Researcher: The target is a bacterial HxlR family transcriptional regulator: MRQILDRIADKWSLLTIALLAGRTLRFTELRREIDGISQRMLARTLRHLERDGLVRRTVYPVVPPRVDYALTPLGGSLHETIQALVTWTETHQNEIAAARNDYDTRVEIA

The starting antibody Fv, numbered sequentially along each chain, is: VH: QVQLVQSGAEVKKPGASVKVSCKAFGYTDEFYQNHWVRQAPGQGLEWVGWIITGARSARYAQKFQGRVTMTRDTSISTAYMELSRLRSDDTAVYYCARSNIFQPHVFRSWGQGTMVTVSS VL: DIQMTQSPSSVSASVGDRVTIACQASQYIEKGLNWYQQRPGKAPQLLIYAASKLYSGVPSRFSGSGSGTDFTLTINSLQPEDFATYYCQQGFSDESTFGGGTKLEIK

All structures here, and every gain, loss or neutral effect, are computed estimates rather than measurements.

What does heavy F102N+R108N, in CDR-H3, do?

Modeller: Predicted binding is reduced. Heavy F102 originally nestles among target L14, A18, H79, I82, Q83 and V86, while heavy R108 hydrogen-bonds to target T87 and forms a salt bridge with E90. The variant cannot be placed reliably. Small, polar asparagine probably suits the phenylalanine's largely hydrophobic pocket poorly, though either swap could contribute.

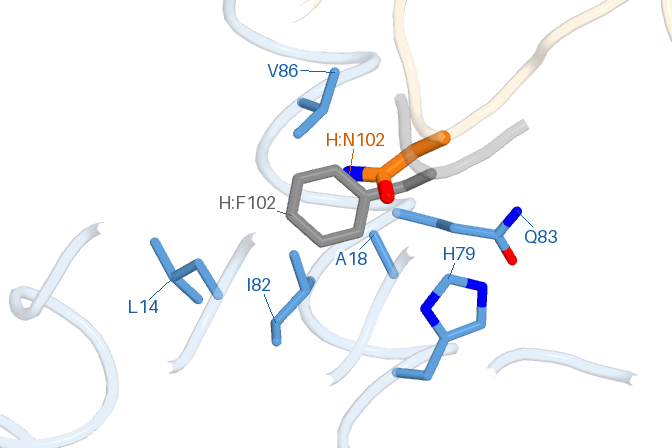
Heavy F102N near target L14, A18, I82 and V86, with the old side chain gray, the new one orange and target residues blue. Here and below, any dashes link polar atoms that lie close in one sampled model; some don't hold up in repeat predictions, and the text doesn't count them.

Researcher: What about heavy F31L in CDR-H1?

Modeller: Predicted affinity is about the same. Phenylalanine touches target K11 and L15, whereas leucine reaches only L15, and heavy R108 loses its bond to target T87. A smaller hydrophobic contact seems adequate, but the swap is not kept.

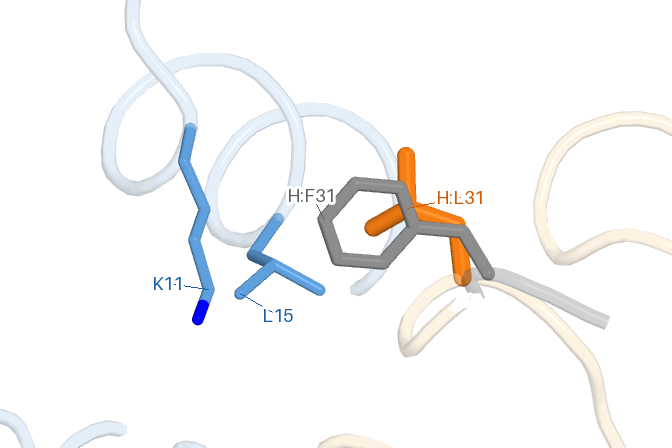
Heavy F31L beside target K11 and L15.

Researcher: How does heavy Q103L, in CDR-H3, fare?

Modeller: It is a better predicted binder and becomes the parent sequence. Glutamine lies against target Q83, while leucine meets V86, plausibly extending the hydrophobic contact beside heavy F102. Light Y49 also gains hydrogen bonds to target T91 and the backbone of T87. These gains apparently outweigh the bonds lost from heavy N100 to target E90 and from heavy R108 to target T87.

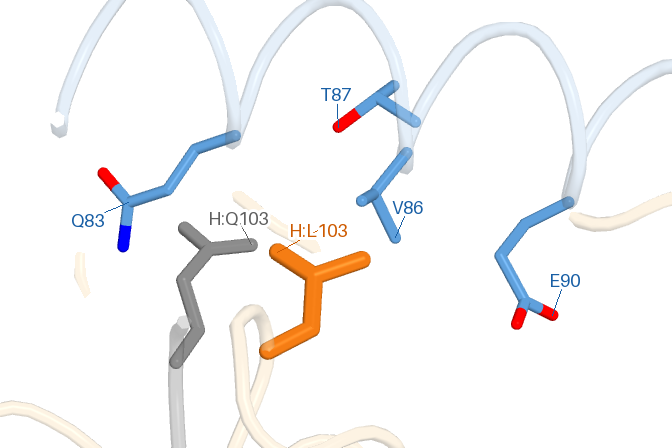
Heavy Q103L with target Q83, V86, T87 and E90.

Researcher: And light Y55K in CDR-L2?

Modeller: Predicted binding is essentially unchanged. The tyrosine only grazes target E90, and lysine finds no lasting partner despite its complementary charge. Elsewhere, heavy L103 trades target V86 for Q83, and heavy E30 and I101 lose contact with target K11 and L15. The parent sequence stays.

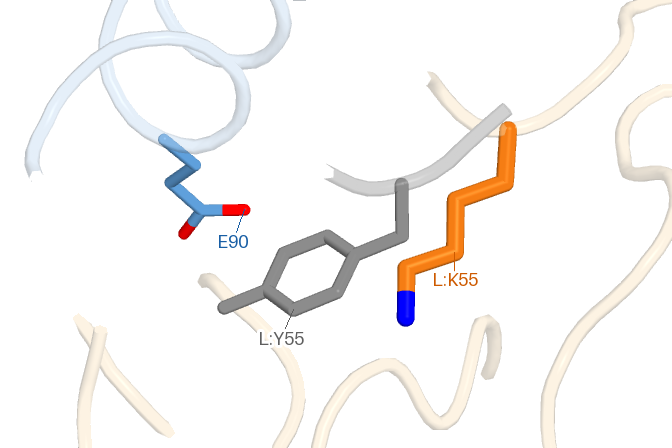
Light Y55K near target E90.

Researcher: What happens with heavy F31I+G54K?

Modeller: Predicted affinity is lower. Isoleucine gives up the phenylalanine's contacts with target K11 and L15, which heavy E30 and I101 also release. In CDR-H2, heavy G54 has a backbone-to-backbone hydrogen bond with target D35; lysine rests against D35 without that bond or a salt bridge. Either the lost packing or the lost bond could be responsible.

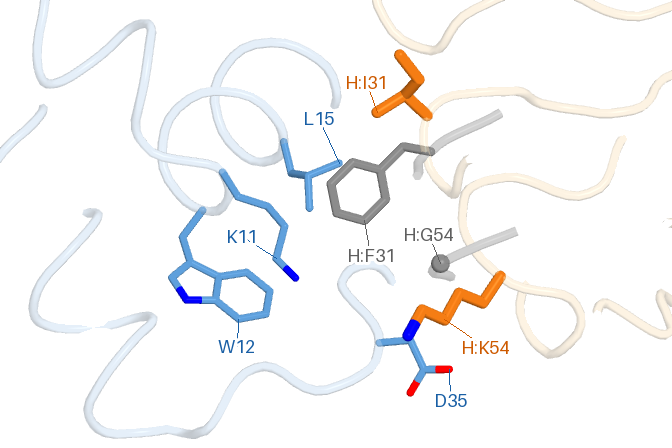
Heavy F31I+G54K with target K11, W12, L15 and D35.

Researcher: What about heavy F31L + light Y55Q?

Modeller: This is a comparable predicted binder, and neither swap is retained. Heavy L31 again holds target L15 alone, and light Q55 makes no stable contact. The antibody shifts, gaining hydrogen bonds to target N94 and E90 while losing one to T87, along with heavy L103's packing on target V86. These changes may roughly cancel.

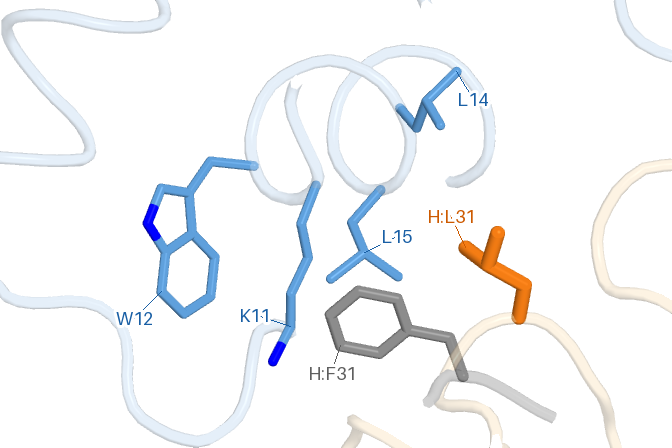
Heavy F31L among target K11, W12, L14 and L15.

Researcher: How does heavy G54Y+F102E compare?

Modeller: It is a far poorer predicted binder, with no dependable bound arrangement. In the parent sequence, heavy G54 bonds to the backbone of target D35, and heavy F102 occupies the pocket around target L14, I82 and V86. Burying glutamate there is probably costly, although the bulky tyrosine may also interfere.

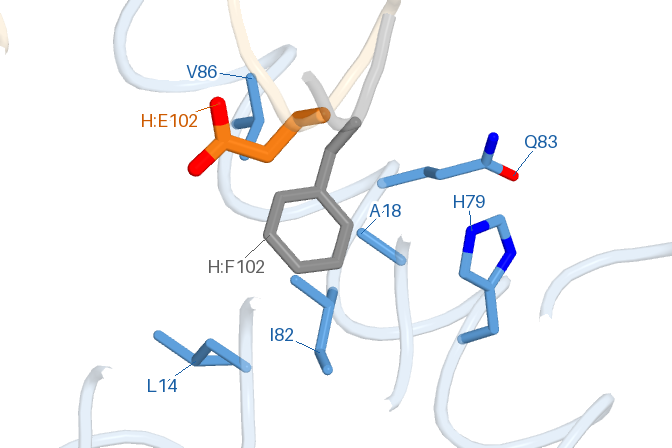
Heavy F102E laid onto the parent sequence's pose, with target L14, A18, I82 and V86.

Researcher: And heavy G54M alone?

Modeller: Predicted affinity holds level, so glycine stays. Methionine preserves the backbone bond to target D35 and adds contact with L15. That gain may be offset as heavy I101 leaves target L15, heavy E30 leaves target K11, and light Y49 loses its bond to target T87.

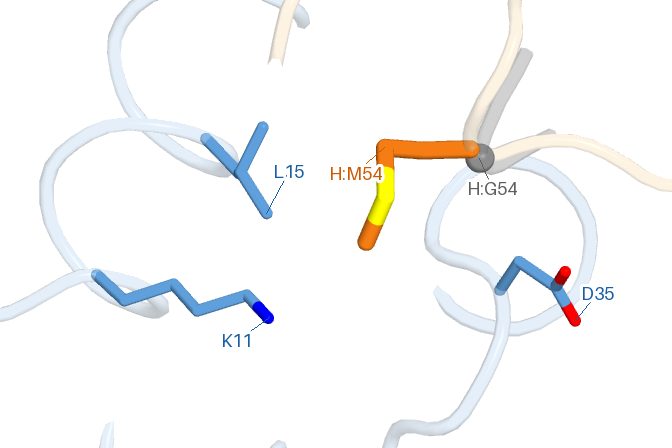
Heavy G54M beside target K11, L15 and D35.

Researcher: What comes of heavy F102I + light S56I?

Modeller: Predicted binding is greatly reduced, and the variant's placement is uncertain. Isoleucine is hydrophobic but may not fill the pocket as heavy F102's ring does. In CDR-L2, light S56 hydrogen-bonds to target N94 and the backbone of T91, and isoleucine lacks its hydroxyl. The two effects cannot be separated.

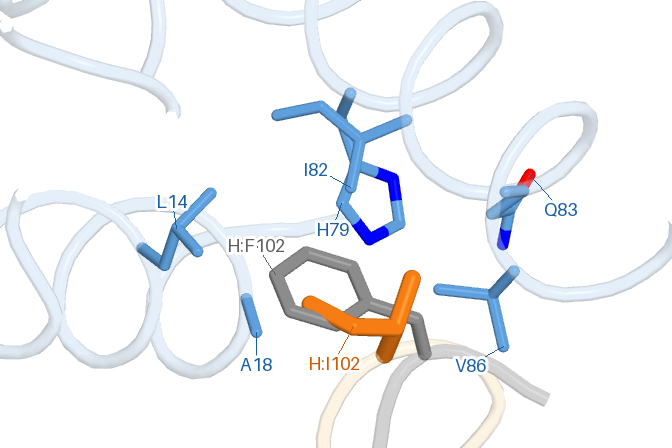
Heavy F102I with target L14, A18, H79, I82 and V86.

Researcher: What about heavy R56T+R59H in CDR-H2?

Modeller: There is little change in predicted affinity, and the pair is not adopted. Heavy position 56 exchanges a salt bridge with target D35 for a hydrogen bond to the backbone of target R32. Heavy R59 sits near the similarly charged target R23, while histidine has no consistent contact. The new bond and eased repulsion may compensate for the bridge.

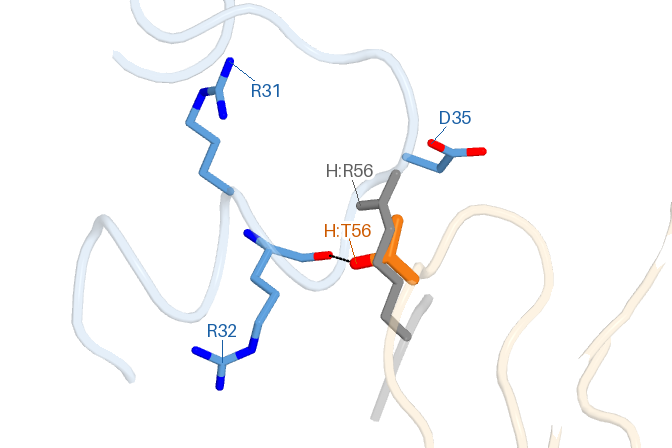
Heavy R56T near target R31, R32 and D35.

Researcher: And heavy R56I?

Modeller: Predicted binding is again about unchanged. Isoleucine leans on target R32 in place of the arginine's salt bridge to D35. Arginine stays, but both variants at this position suggest its charge is dispensable.

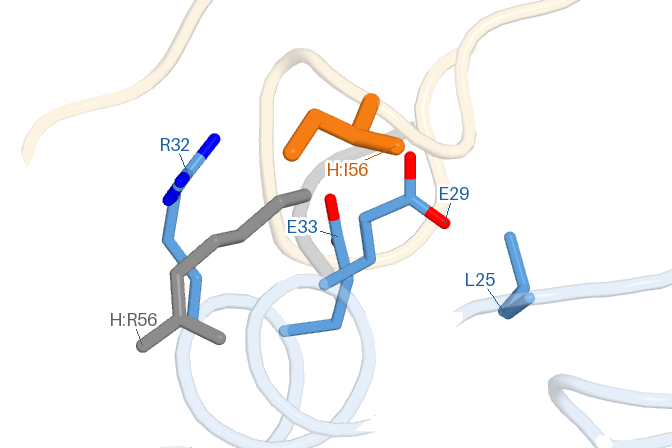
Heavy R56I, with the old binder laid onto the new pose, near target L25, E29, R32 and E33.

Researcher: What does heavy G54R+F102K give?

Modeller: Predicted affinity is much lower. No trustworthy pose emerges, so the fate of the backbone bond to target D35 and of the pocket contacts is unknown. Like glutamate, lysine at heavy 102 would bring charge among nonpolar target side chains. That is a likely penalty, though the arginine may share the blame.

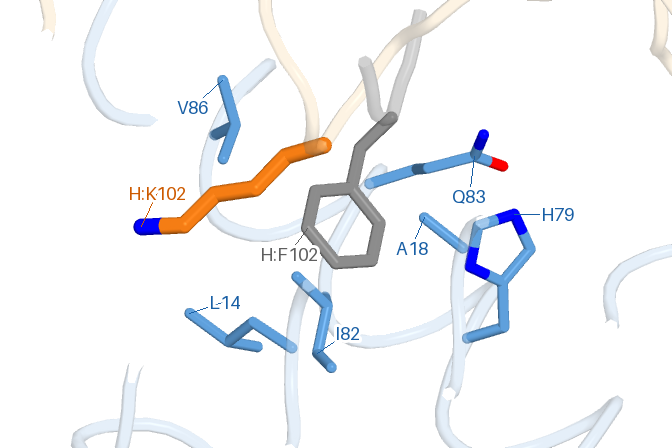
Heavy F102K among target L14, A18, I82 and V86.

Researcher: How about heavy F31W+G54N?

Modeller: The variant is a poorer predicted binder. Tryptophan keeps target K11 and L15 and adds L14, while asparagine preserves the backbone bond to D35, so the local contacts do not explain it. Among other rearrangements, heavy F102 loses target H79 and heavy L103 moves from target V86 to Q83. Perhaps the larger ring unsettles CDR-H3, but neither swap is isolated.

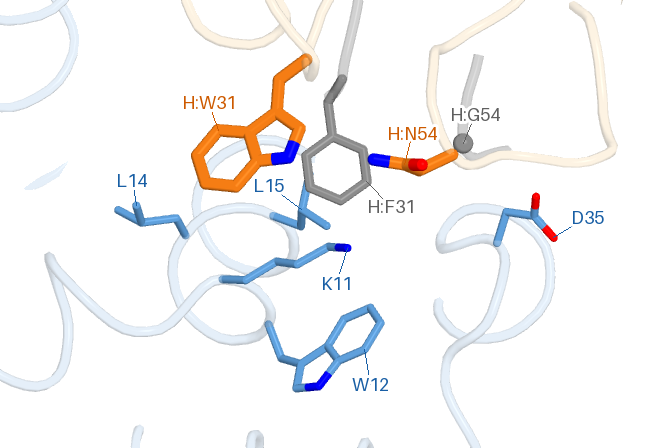
Heavy F31W+G54N with target K11, L14, L15 and D35.

Researcher: What happens with heavy A55L+R108F?

Modeller: Predicted binding is greatly improved, and both swaps join heavy Q103L in the parent sequence. In CDR-H2, alanine touches target E33 and bonds to its backbone. Leucine instead reaches the hydrophobic target residues L19 and I34, and as the pose shifts, heavy R56 takes over that backbone bond.

Heavy F108 still lies against target E90 but gives up arginine's salt bridge to it and hydrogen bond to Q93. Heavy R98 now supplies the bridge, while light Y49 loses its bonds to target T87 and T91. The pair plausibly buries more nonpolar surface while other residues satisfy target E33 and E90, though neither swap can be credited alone.

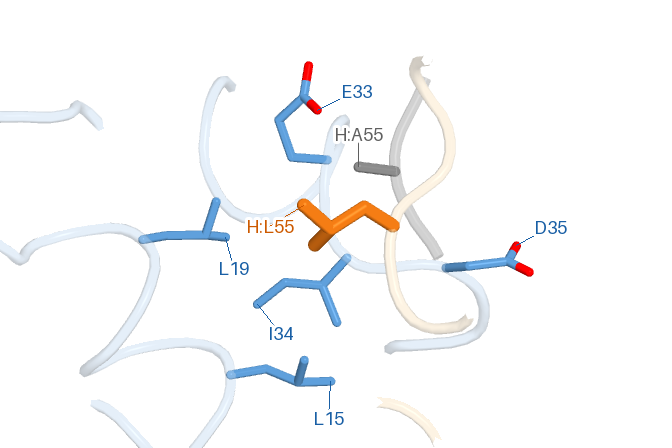
Heavy A55L beside target L15, L19, E33, I34 and D35.

Researcher: What does heavy G54M do in this parent sequence?

Modeller: Now predicted affinity is much lower, so glycine remains. As before, methionine keeps the backbone bond to target D35 and adds L15, and heavy R56 even regains its salt bridge to target D35. The contacts do not account for the drop. Possibly, with leucine next door and the pose shifted, the loop has less room for a side chain it previously tolerated.

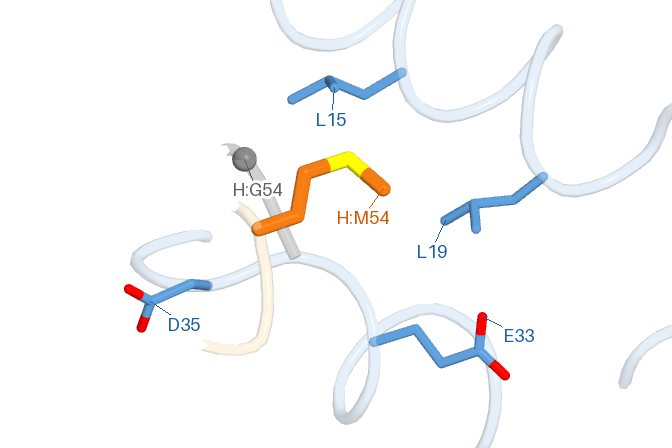
Heavy G54M with target L15, L19, E33 and D35.

Researcher: And light S93T in CDR-L3?

Modeller: Predicted binding is effectively unchanged, and the swap is left out. Neither serine nor threonine engages the target persistently. The salt bridge from heavy R56 to target D35 reappears without evident benefit.

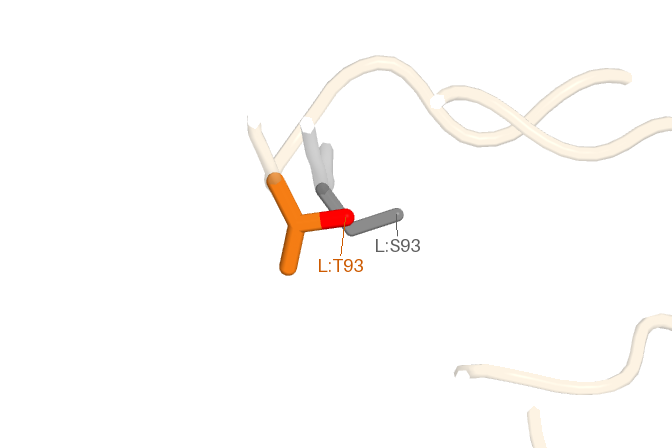
Light S93T, with no target residue close enough to be drawn.

Researcher: Which design is best overall, and what does this target want?

Modeller: Heavy A55L+Q103L+R108F is best, a far better predicted binder than the start, with a confidently modelled interface: VH: QVQLVQSGAEVKKPGASVKVSCKAFGYTDEFYQNHWVRQAPGQGLEWVGWIITGLRSARYAQKFQGRVTMTRDTSISTAYMELSRLRSDDTAVYYCARSNIFLPHVFFSWGQGTMVTVSS VL: DIQMTQSPSSVSASVGDRVTIACQASQYIEKGLNWYQQRPGKAPQLLIYAASKLYSGVPSRFSGSGSGTDFTLTINSLQPEDFATYYCQQGFSDESTFGGGTKLEIK

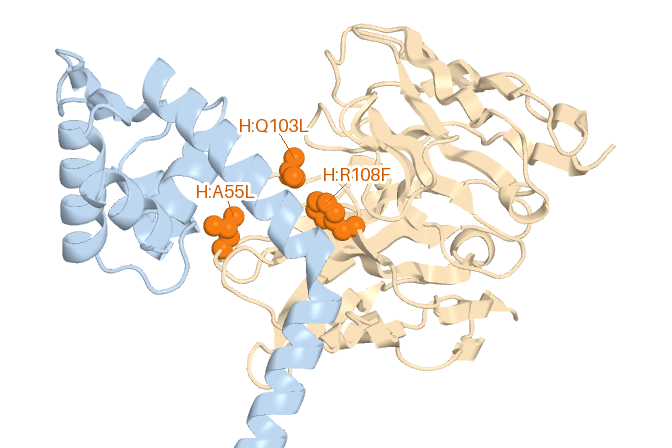
The whole final complex, target pale blue and binder pale orange, with the side chains of heavy A55L+Q103L+R108F as orange spheres.

Modeller: The predictions favor hydrophobic contacts from the heavy chain, bordered by polar ones. In CDR-H3, that means phenylalanine at heavy 102 against target L14, A18, H79, I82 and V86, with leucine beside it at heavy 103. Heavy L55, against target L19 and I34, is favored together with heavy F108, with heavy R98 pairing with target E90. Heavy 31 suits phenylalanine or leucine on target L15.

Along target E33 to D35, the favored design uses backbone hydrogen bonds, with glycine the safest choice at heavy 54. Heavy 56 and light 55 and 93 appear more permissive.

The predictions discourage polar, charged or beta-branched replacements at heavy 102, isoleucine or tryptophan at heavy 31, and isoleucine at light 56, although all that evidence comes from paired swaps. They also disfavor methionine at heavy 54 once heavy A55L+R108F is present, so a swap that is neutral in one parent sequence needs reassessing in the next.